# Reading a nanobody's interface with a bacterial oxidoreductase

Our starting design is a nanobody modelled against a bacterial NAD(P)H-dependent oxidoreductase. All structures and binding effects here are computed, and only experiments could confirm them.

Target: MEEKVLVISGHPDLSQSFANKIILEELQTRLPNAILVYLDKLYRNYQINVEMEQQRLEEADIIVLQFPFFWYGIPALMKKWMEDVFIHGFSHGSTGNKLSGKKLIISFTSGAPEHLYQHGESQNYTIDEFLYPLKQFSNLCGMKWQGYVYSGGLSYQSRHDNEKLKLMQEKAISHAEKLADQILISLK

Starting design: EVQLVESGGGLVQPGGSLRLSCAASGRIDSDRPMGWYRQAPGKGRELVAGIRASGRGFGYADSVKGRFTISRDNAKNTLYLQMNSLRPEDTAVYYCAFPGSIEIVVVGPKYFYWGQGTLVTVSS

Here is the predicted structure of the unmutated complex.
Amino acid sequence: MEEKVLVISGHPDLSQSFANKIILEELQTRLPNAILVYLDKLYRNYQINVEMEQQRLEEADIIVLQFPFFWYGIPALMKKWMEDVFIHGFSHGSTGNKLSGKKLIISFTSGAPEHLYQHGESQNYTIDEFLYPLKQFSNLCGMKWQGYVYSGGLSYQSRHDNEKLKLMQEKAISHAEKLADQILISLK
Amino acid sequence: EVQLVESGGGLVQPGGSLRLSCAASGRIDSDRPMGWYRQAPGKGRELVAGIRASGRGFGYADSVKGRFTISRDNAKNTLYLQMNSLRPEDTAVYYCAFPGSIEIVVVGPKYFYWGQGTLVTVSS
Repeated sequence: MEEKVLVISGHPDLSQSFANKIILEELQTRLPNAILVYLDKLYRNYQINVEMEQQRLEEADIIVLQFPFFWYGIPALMKKWMEDVFIHGFSHGSTGNKLSGKKLIISFTSGAPEHLYQHGESQNYTIDEFLYPLKQFSNLCGMKWQGYVYSGGLSYQSRHDNEKLKLMQEKAISHAEKLADQILISLK
Repeated sequence: EVQLVESGGGLVQPGGSLRLSCAASGRIDSDRPMGWYRQAPGKGRELVAGIRASGRGFGYADSVKGRFTISRDNAKNTLYLQMNSLRPEDTAVYYCAFPGSIEIVVVGPKYFYWGQGTLVTVSS
């Protein structure tokens, strides 16, 4: 049985992205059968086609959320998609089991370096702690949390420094490799 | 419309070499990665190697690392796969794939142009 992979890109303007654009492009080549949905291209006006998105989710076996870490969470466009699509009677509630058993992978990037996400550092909390809301979202919907892939230090502001740009490119490529591997493991 | 023609497959003994070619005609988006894929009997299609616009190969399957090399000739609009030290488990139909030149908001398998494939048989 061939499991279906759905990747939701939550960056609000991928043309202004460095890391997320590279990650999605690499993933597309590595997993040519995956369905990649670019919310910024579909829903520039933030008006979500709920029925269409619900149909995509019902057909998927593995759901991947790809996004930059904006204000310690998912970007506004992805949040709008989540709030409009994941409604009572579809994703949760006594009659809402359409996502039960589906696998969820979280894939995200931050401008701040990884080491700052510790107690006593400038971000004060670990990445695991910042993900508790998404983990609970997964639990409420009956989805199977598969973990996450995370890379920090991917600042768009550094794109003008040639040496930092090369390092960020390699890091984004490495991130995509890890994400593809985790998707393939989850397909089993 | 894009047409892709793979060539260079055939029957080879273990340890042998083959060079696959994929010629593209029509408009392609040469700024996006391209790739060679393979499908063994009874198995799904897997990436063998990708190549970036720069000519840098990536994503080599673990089973082919050090034996296979992807390359491209932009003047001829052609993609190559050099396969050395071939093994019976490399037996498969090999496909090249190019992403379409039209920007799309949802990407899936029907948004790639695929060739018809070239069979490689490695007989022990």

Numbering runs sequentially along each chain, without an antibody scheme. The binder's CDR3 lies along a target strand, where Val105 and Val107 form backbone hydrogen bonds with target Tyr38 and Leu36. In CDR2, Arg52 makes a salt bridge to Glu26 on a target helix, and Phe58 rests on target Glu26 and Thr29. Binder Tyr37, Phe112 and Trp114 gather around target Pro32. This design is our current lead.

## The loops facing the target's helix and strand

Problem: How does R32A/G59A/F112S bind compared with the current lead?

Solution: Far more weakly, by prediction. Binder Phe112 covers target Gln28 and Pro32, while Arg32 in CDR1 and Gly59 in CDR2 only graze the helix. Serine gives up that broad ring, but the design has no reliable pose, and we cannot divide the blame.

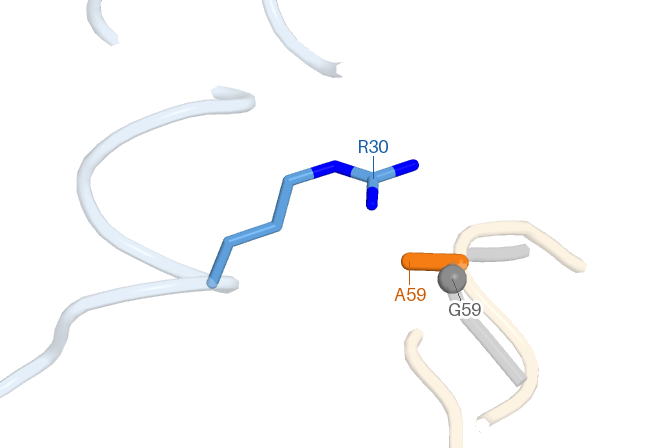
G59A beside target Arg30, with the old residue gray, the new one orange and the target blue. Each close-up shows one of several predicted models, with close polar atoms joined by dashes; the discussion ignores those that don't recur across predictions.

Problem: Up, down or flat: where does R52P/F58V/E103P send binding?

Solution: Sharply down in the model, with no dependable placement. Proline cannot keep Arg52's salt bridge to target Glu26, and valine offers the helix less surface than Phe58. Glu103 in CDR3 only brushes target Lys41, though either proline could distort its loop.

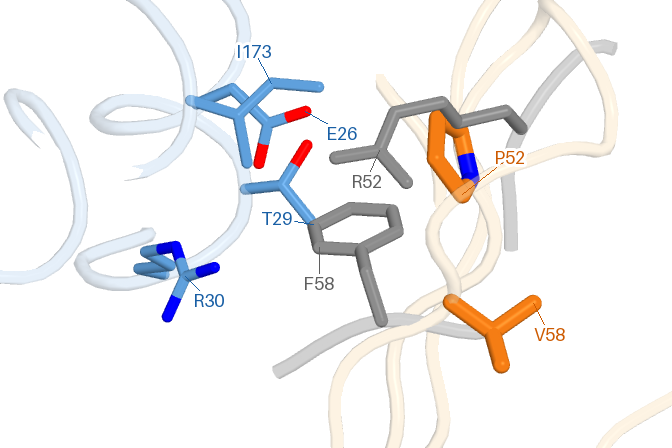
R52P/F58V laid onto the earlier pose, with target Glu26, Thr29, Arg30 and Ile173.

Problem: How would you rate G59D/V107I/F112Y?

Solution: Very harmful, the prediction says. Gly59 sits at the edge of target Arg30, Val107 nestles against target Gln28 and Tyr38, and Phe112 meets target Pro32. Every replacement is larger, so crowding is plausible, but no trustworthy pose emerges to show it.

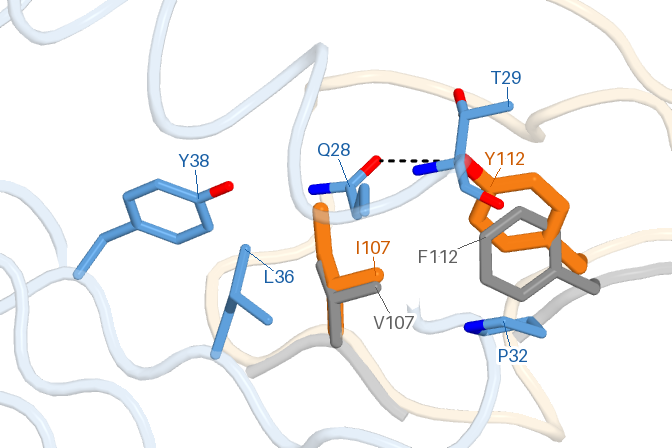
V107I/F112Y with target Gln28, Thr29, Pro32, Leu36 and Tyr38.

Problem: How tightly does R56I/F58W/I104F hold the target?

Solution: Its expected grip is much weaker than the current lead's. Binder Arg56 skims target Glu170, and binder Ile104 skims target Tyr38 and Lys41, so only Phe58 starts out well packed. Larger rings and a lost charge could each contribute, and the complex is too uncertain to tell.

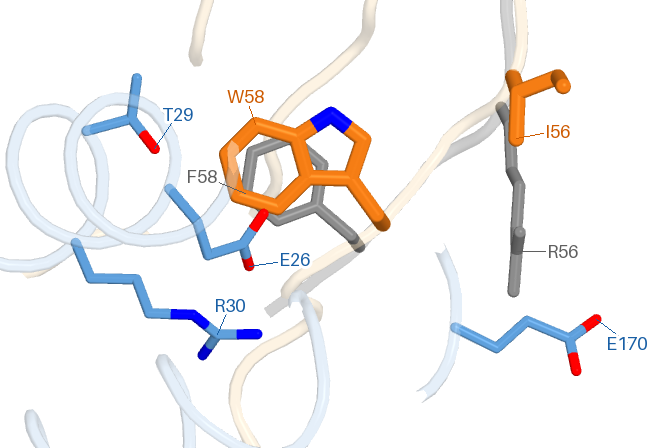
F58W/R56I with target Glu26, Thr29, Arg30 and Glu170.

Problem: Does binding rise, fall or hold with G108F/P109L/F112N?

Solution: Predicted binding falls steeply, and no convincing pose remains. These CDR3 residues border the target loop around Pro32 and Asn33. Replacing flexible glycine and rigid proline may reshape the backbone, just as asparagine removes a ring from the interface.

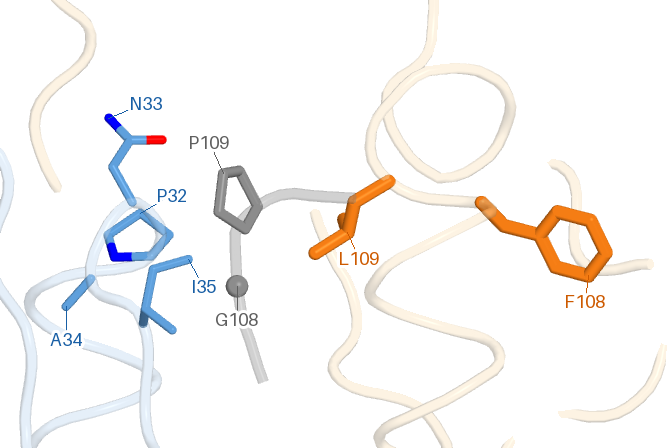
G108F/P109L laid onto the earlier pose, with target Pro32, Asn33, Ala34 and Ile35.

Problem: What is your verdict on F58Q?

Solution: Roughly neutral, as computed, so the current lead stays. Glutamine abandons the ring's packing on target Glu26 and Thr29 and just reaches target Glu177. New contacts may compensate: binder Arg52 forms a salt bridge with target Glu25, binder Arg56 hydrogen-bonds to target Gln169, and binder Pro99 meets target Gln28.

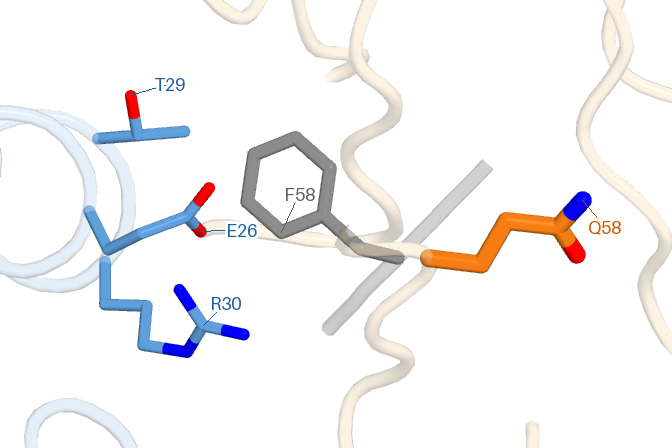
F58Q with target Glu26, Thr29 and Arg30.

## CDR1 and CDR3

Problem: How does I28T compare with the current lead?

Solution: It is predicted to bind far more tightly and becomes the current lead. Neither isoleucine nor threonine at this CDR1 position keeps contact with the target. Elsewhere, the backbone of binder Arg45 gains a hydrogen bond to target Asn33, and binder Pro99 settles against target Gln28. The smaller, more polar residue may act indirectly, through loop shape.

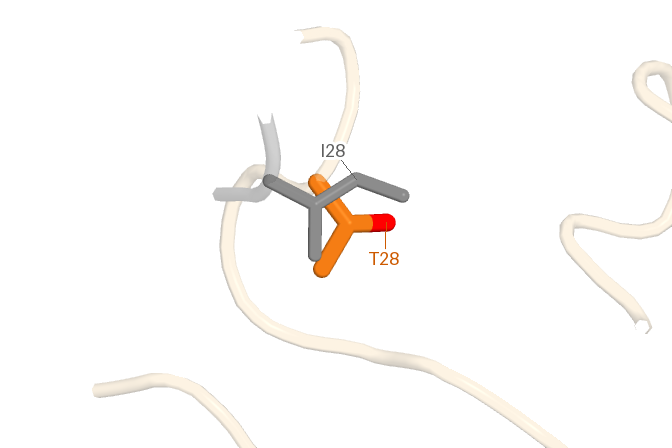
I28T with the old binder laid onto the new pose and no target residue near enough to draw.

Problem: Up, down or flat for V105S?

Solution: Up, in the model, and it joins I28T in the current lead. Serine keeps valine's backbone bond to target Tyr38 and its contacts with target Lys41 and Leu42. Binder Val106 and Val107 gain packing on target Leu42 and Leu36, respectively, suggesting that the stretch settles more snugly in this setting.

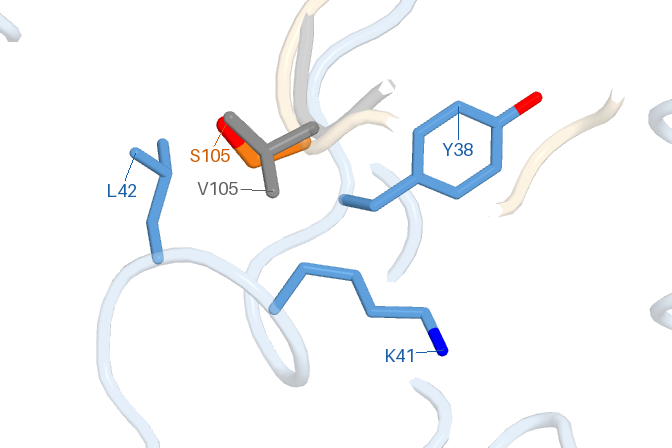
V105S with target Tyr38, Lys41 and Leu42.

Problem: How does F112R rate as a mutation?

Solution: Strongly harmful to predicted binding. Phenylalanine lies against target Gln28 and Pro32, whereas arginine finds no lasting partner. Binder Ser105 also loses its hold on target Tyr38, Lys41 and Leu42. A flat, nonpolar ring probably suits the proline surface better than a flexible, charged chain.

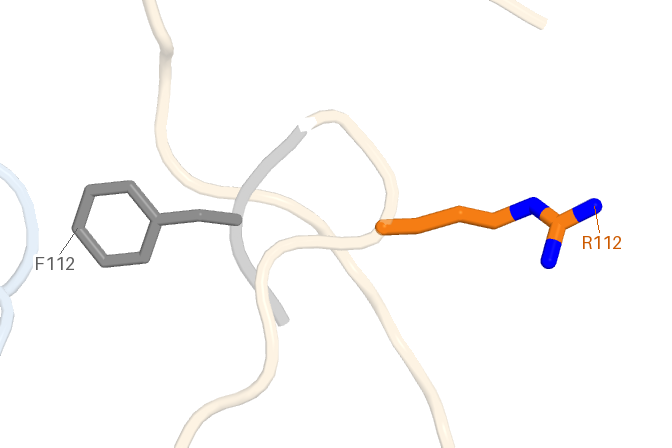
F112R with the old binder laid onto the new pose and no target residue within drawing range.

Problem: Does R32Y bind more tightly, more weakly or about the same?

Solution: More weakly, by computation. Neither the arginine nor the tyrosine at this CDR1 position touches the target consistently, so the contacts leave the loss unexplained.

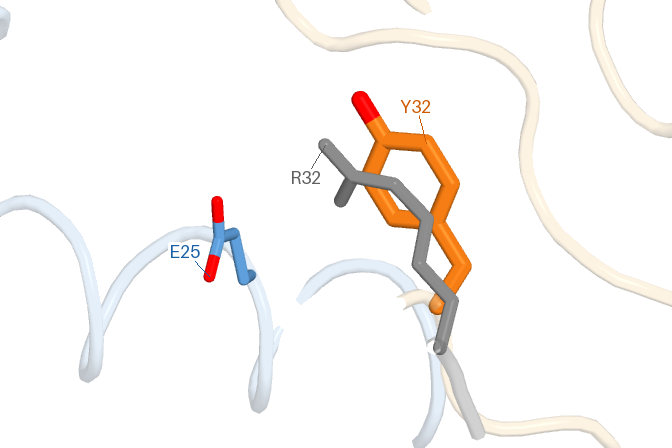
R32Y with target Glu25.

Problem: Which way, if any, does Y111I move binding?

Solution: Far down, according to the prediction. Binder Tyr111 merely brushes target Gln28, and isoleucine makes no stable contact. Yet the strand pairing changes: binder Ser105 loses its backbone bond to target Tyr38, while binder Gly108 gains one to target Leu36. Position 111 may influence how CDR3 lies.

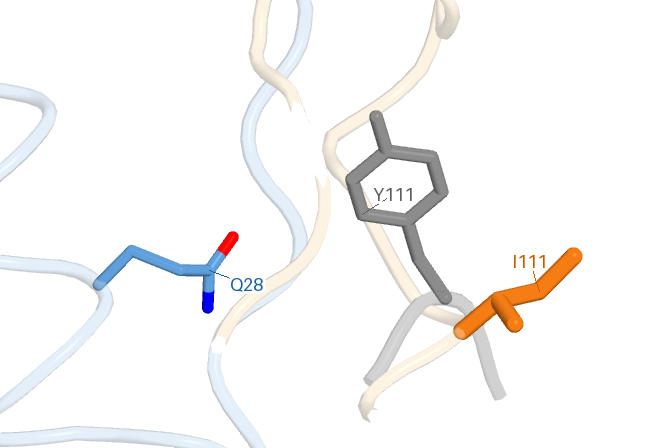
Y111I with target Gln28.

## The CDR2 face and the CDR3 strand

Problem: How would you judge F58W on its own?

Solution: Severely harmful, as modelled, leaving no credible pose. In the current lead, Phe58 rests on target Thr29 and Arg30. Since glutamine is tolerated in the starting design, the likelier trouble is tryptophan's bulk rather than a strict need for phenylalanine.

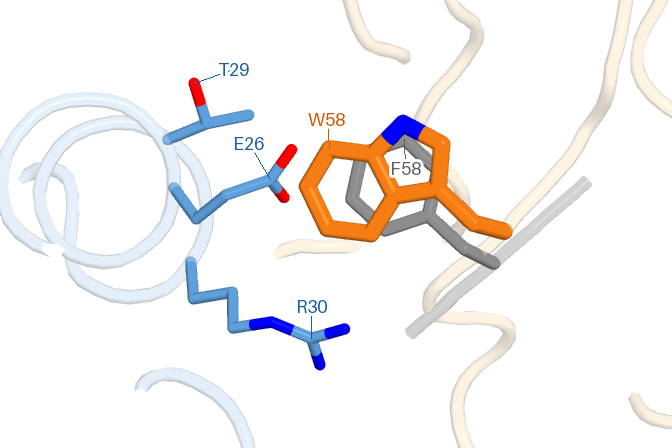
F58W with target Glu26, Thr29 and Arg30.

Problem: How does S105V/K110A/Y111K bind relative to the current lead?

Solution: More tightly, by prediction, and all three mutations are carried forward. Ala110 packs against target Gln28, where Lys110 has no steady contact, and Lys111 gives up tyrosine's light touch there. The restored Val105 leans on target Tyr38 and makes a backbone hydrogen bond to target Lys41.

The strand pairing sits one residue along, with binder Val106 and Gly108 now partnering target Tyr38 and Leu36. Binder Gly100 and Ile102 also engage target Gln28. This rearrangement may explain the gain, but no single mutation can claim it.

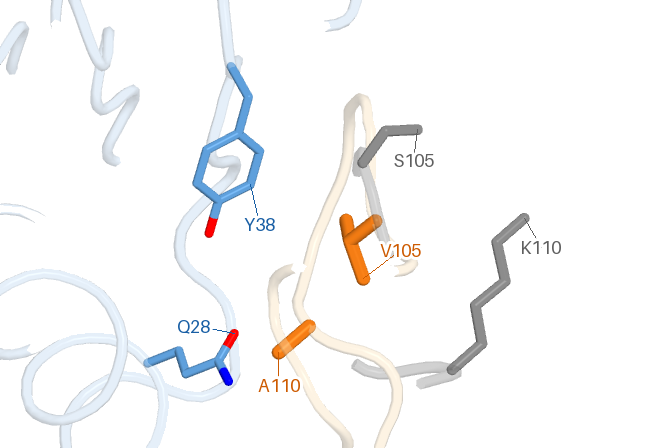
S105V/K110A with target Gln28 and Tyr38, the old binder laid onto the new pose.

Problem: Is binding up, down or flat with G108N?

Solution: Down a long way, in the model. Asparagine keeps glycine's backbone bond to target Leu36, adds hydrogen bonds to target Gln28 and Tyr38, and contacts target Ile35 and Leu36. However, binder Gly100 and Ile102 let go of Gln28. Asparagine may displace better interactions, at a cost that gains elsewhere fail to repay.

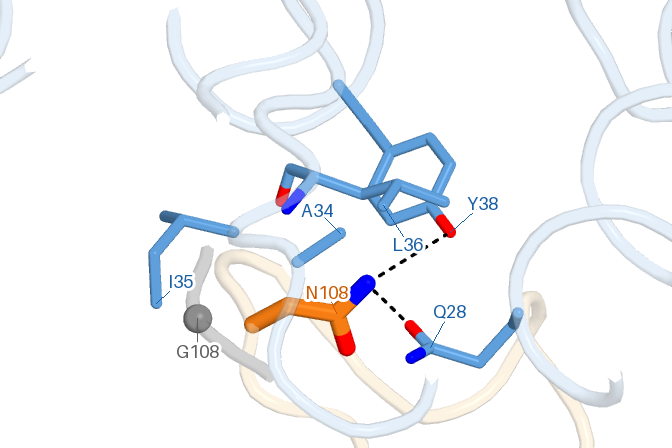
G108N with target Gln28, Ala34, Ile35, Leu36 and Tyr38.

Problem: What rating does R52N earn?

Solution: Very harmful to expected binding, with no reliable placement. Binder Arg52 pairs with target Glu26 and lies against target Ile173, despite the nearby positive charge of target Arg30. Asparagine is neutral and probably too short to replace either contact.

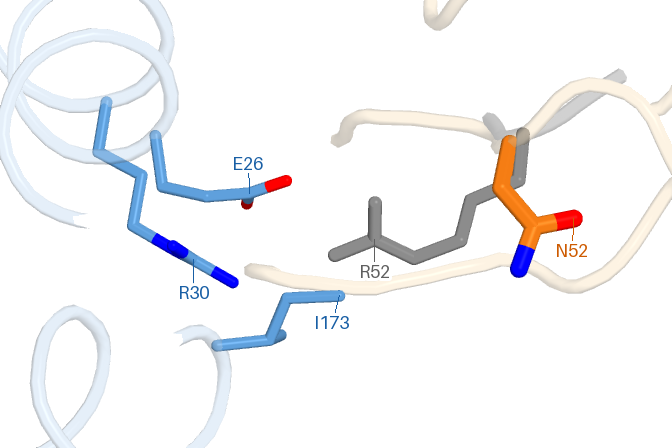
R52N laid onto the earlier pose, with target Glu26, Arg30 and Ile173.

## The whole interface

The best design overall carries I28T/K110A/Y111K, with position 105 back at valine. It has a confidently modelled interface and is predicted to bind far better than the start.

Final design: EVQLVESGGGLVQPGGSLRLSCAASGRTDSDRPMGWYRQAPGKGRELVAGIRASGRGFGYADSVKGRFTISRDNAKNTLYLQMNSLRPEDTAVYYCAFPGSIEIVVVGPAKFYWGQGTLVTVSS

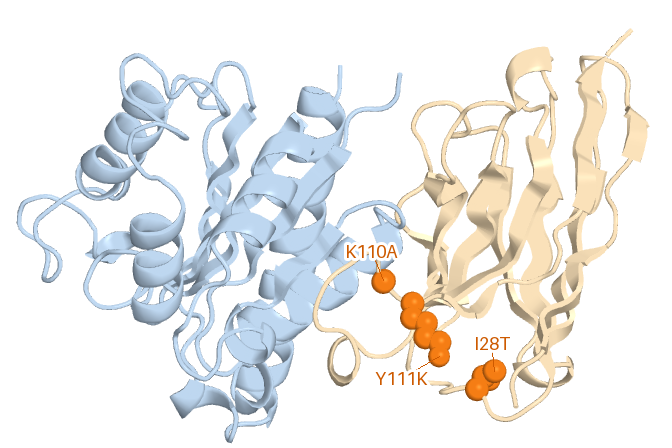
The final complex, with the target pale blue, the binder pale orange and side chains that differ from the start as orange spheres.

What does this target want? Along its helix, the predictions favor a long, positive side chain at binder position 52 to meet target Glu26, and phenylalanine at 58, with glutamine a possible substitute. Over target Pro32, they favor the rings of binder Tyr37 and Phe112. Along its strand, they favor CDR3 backbone pairing with target Leu36 and Tyr38, with glycine at binder position 108 and either serine or valine at 105, depending on the surrounding loop. Threonine is favored at binder position 28, off the interface, as are Ala110 and Lys111 in combination with Val105.

The predictions argue against R32Y, R52N, F58W, G108N, Y111I and F112R. They also caution against choosing a side chain for its own contacts alone, since the rest of the loop may shift in response.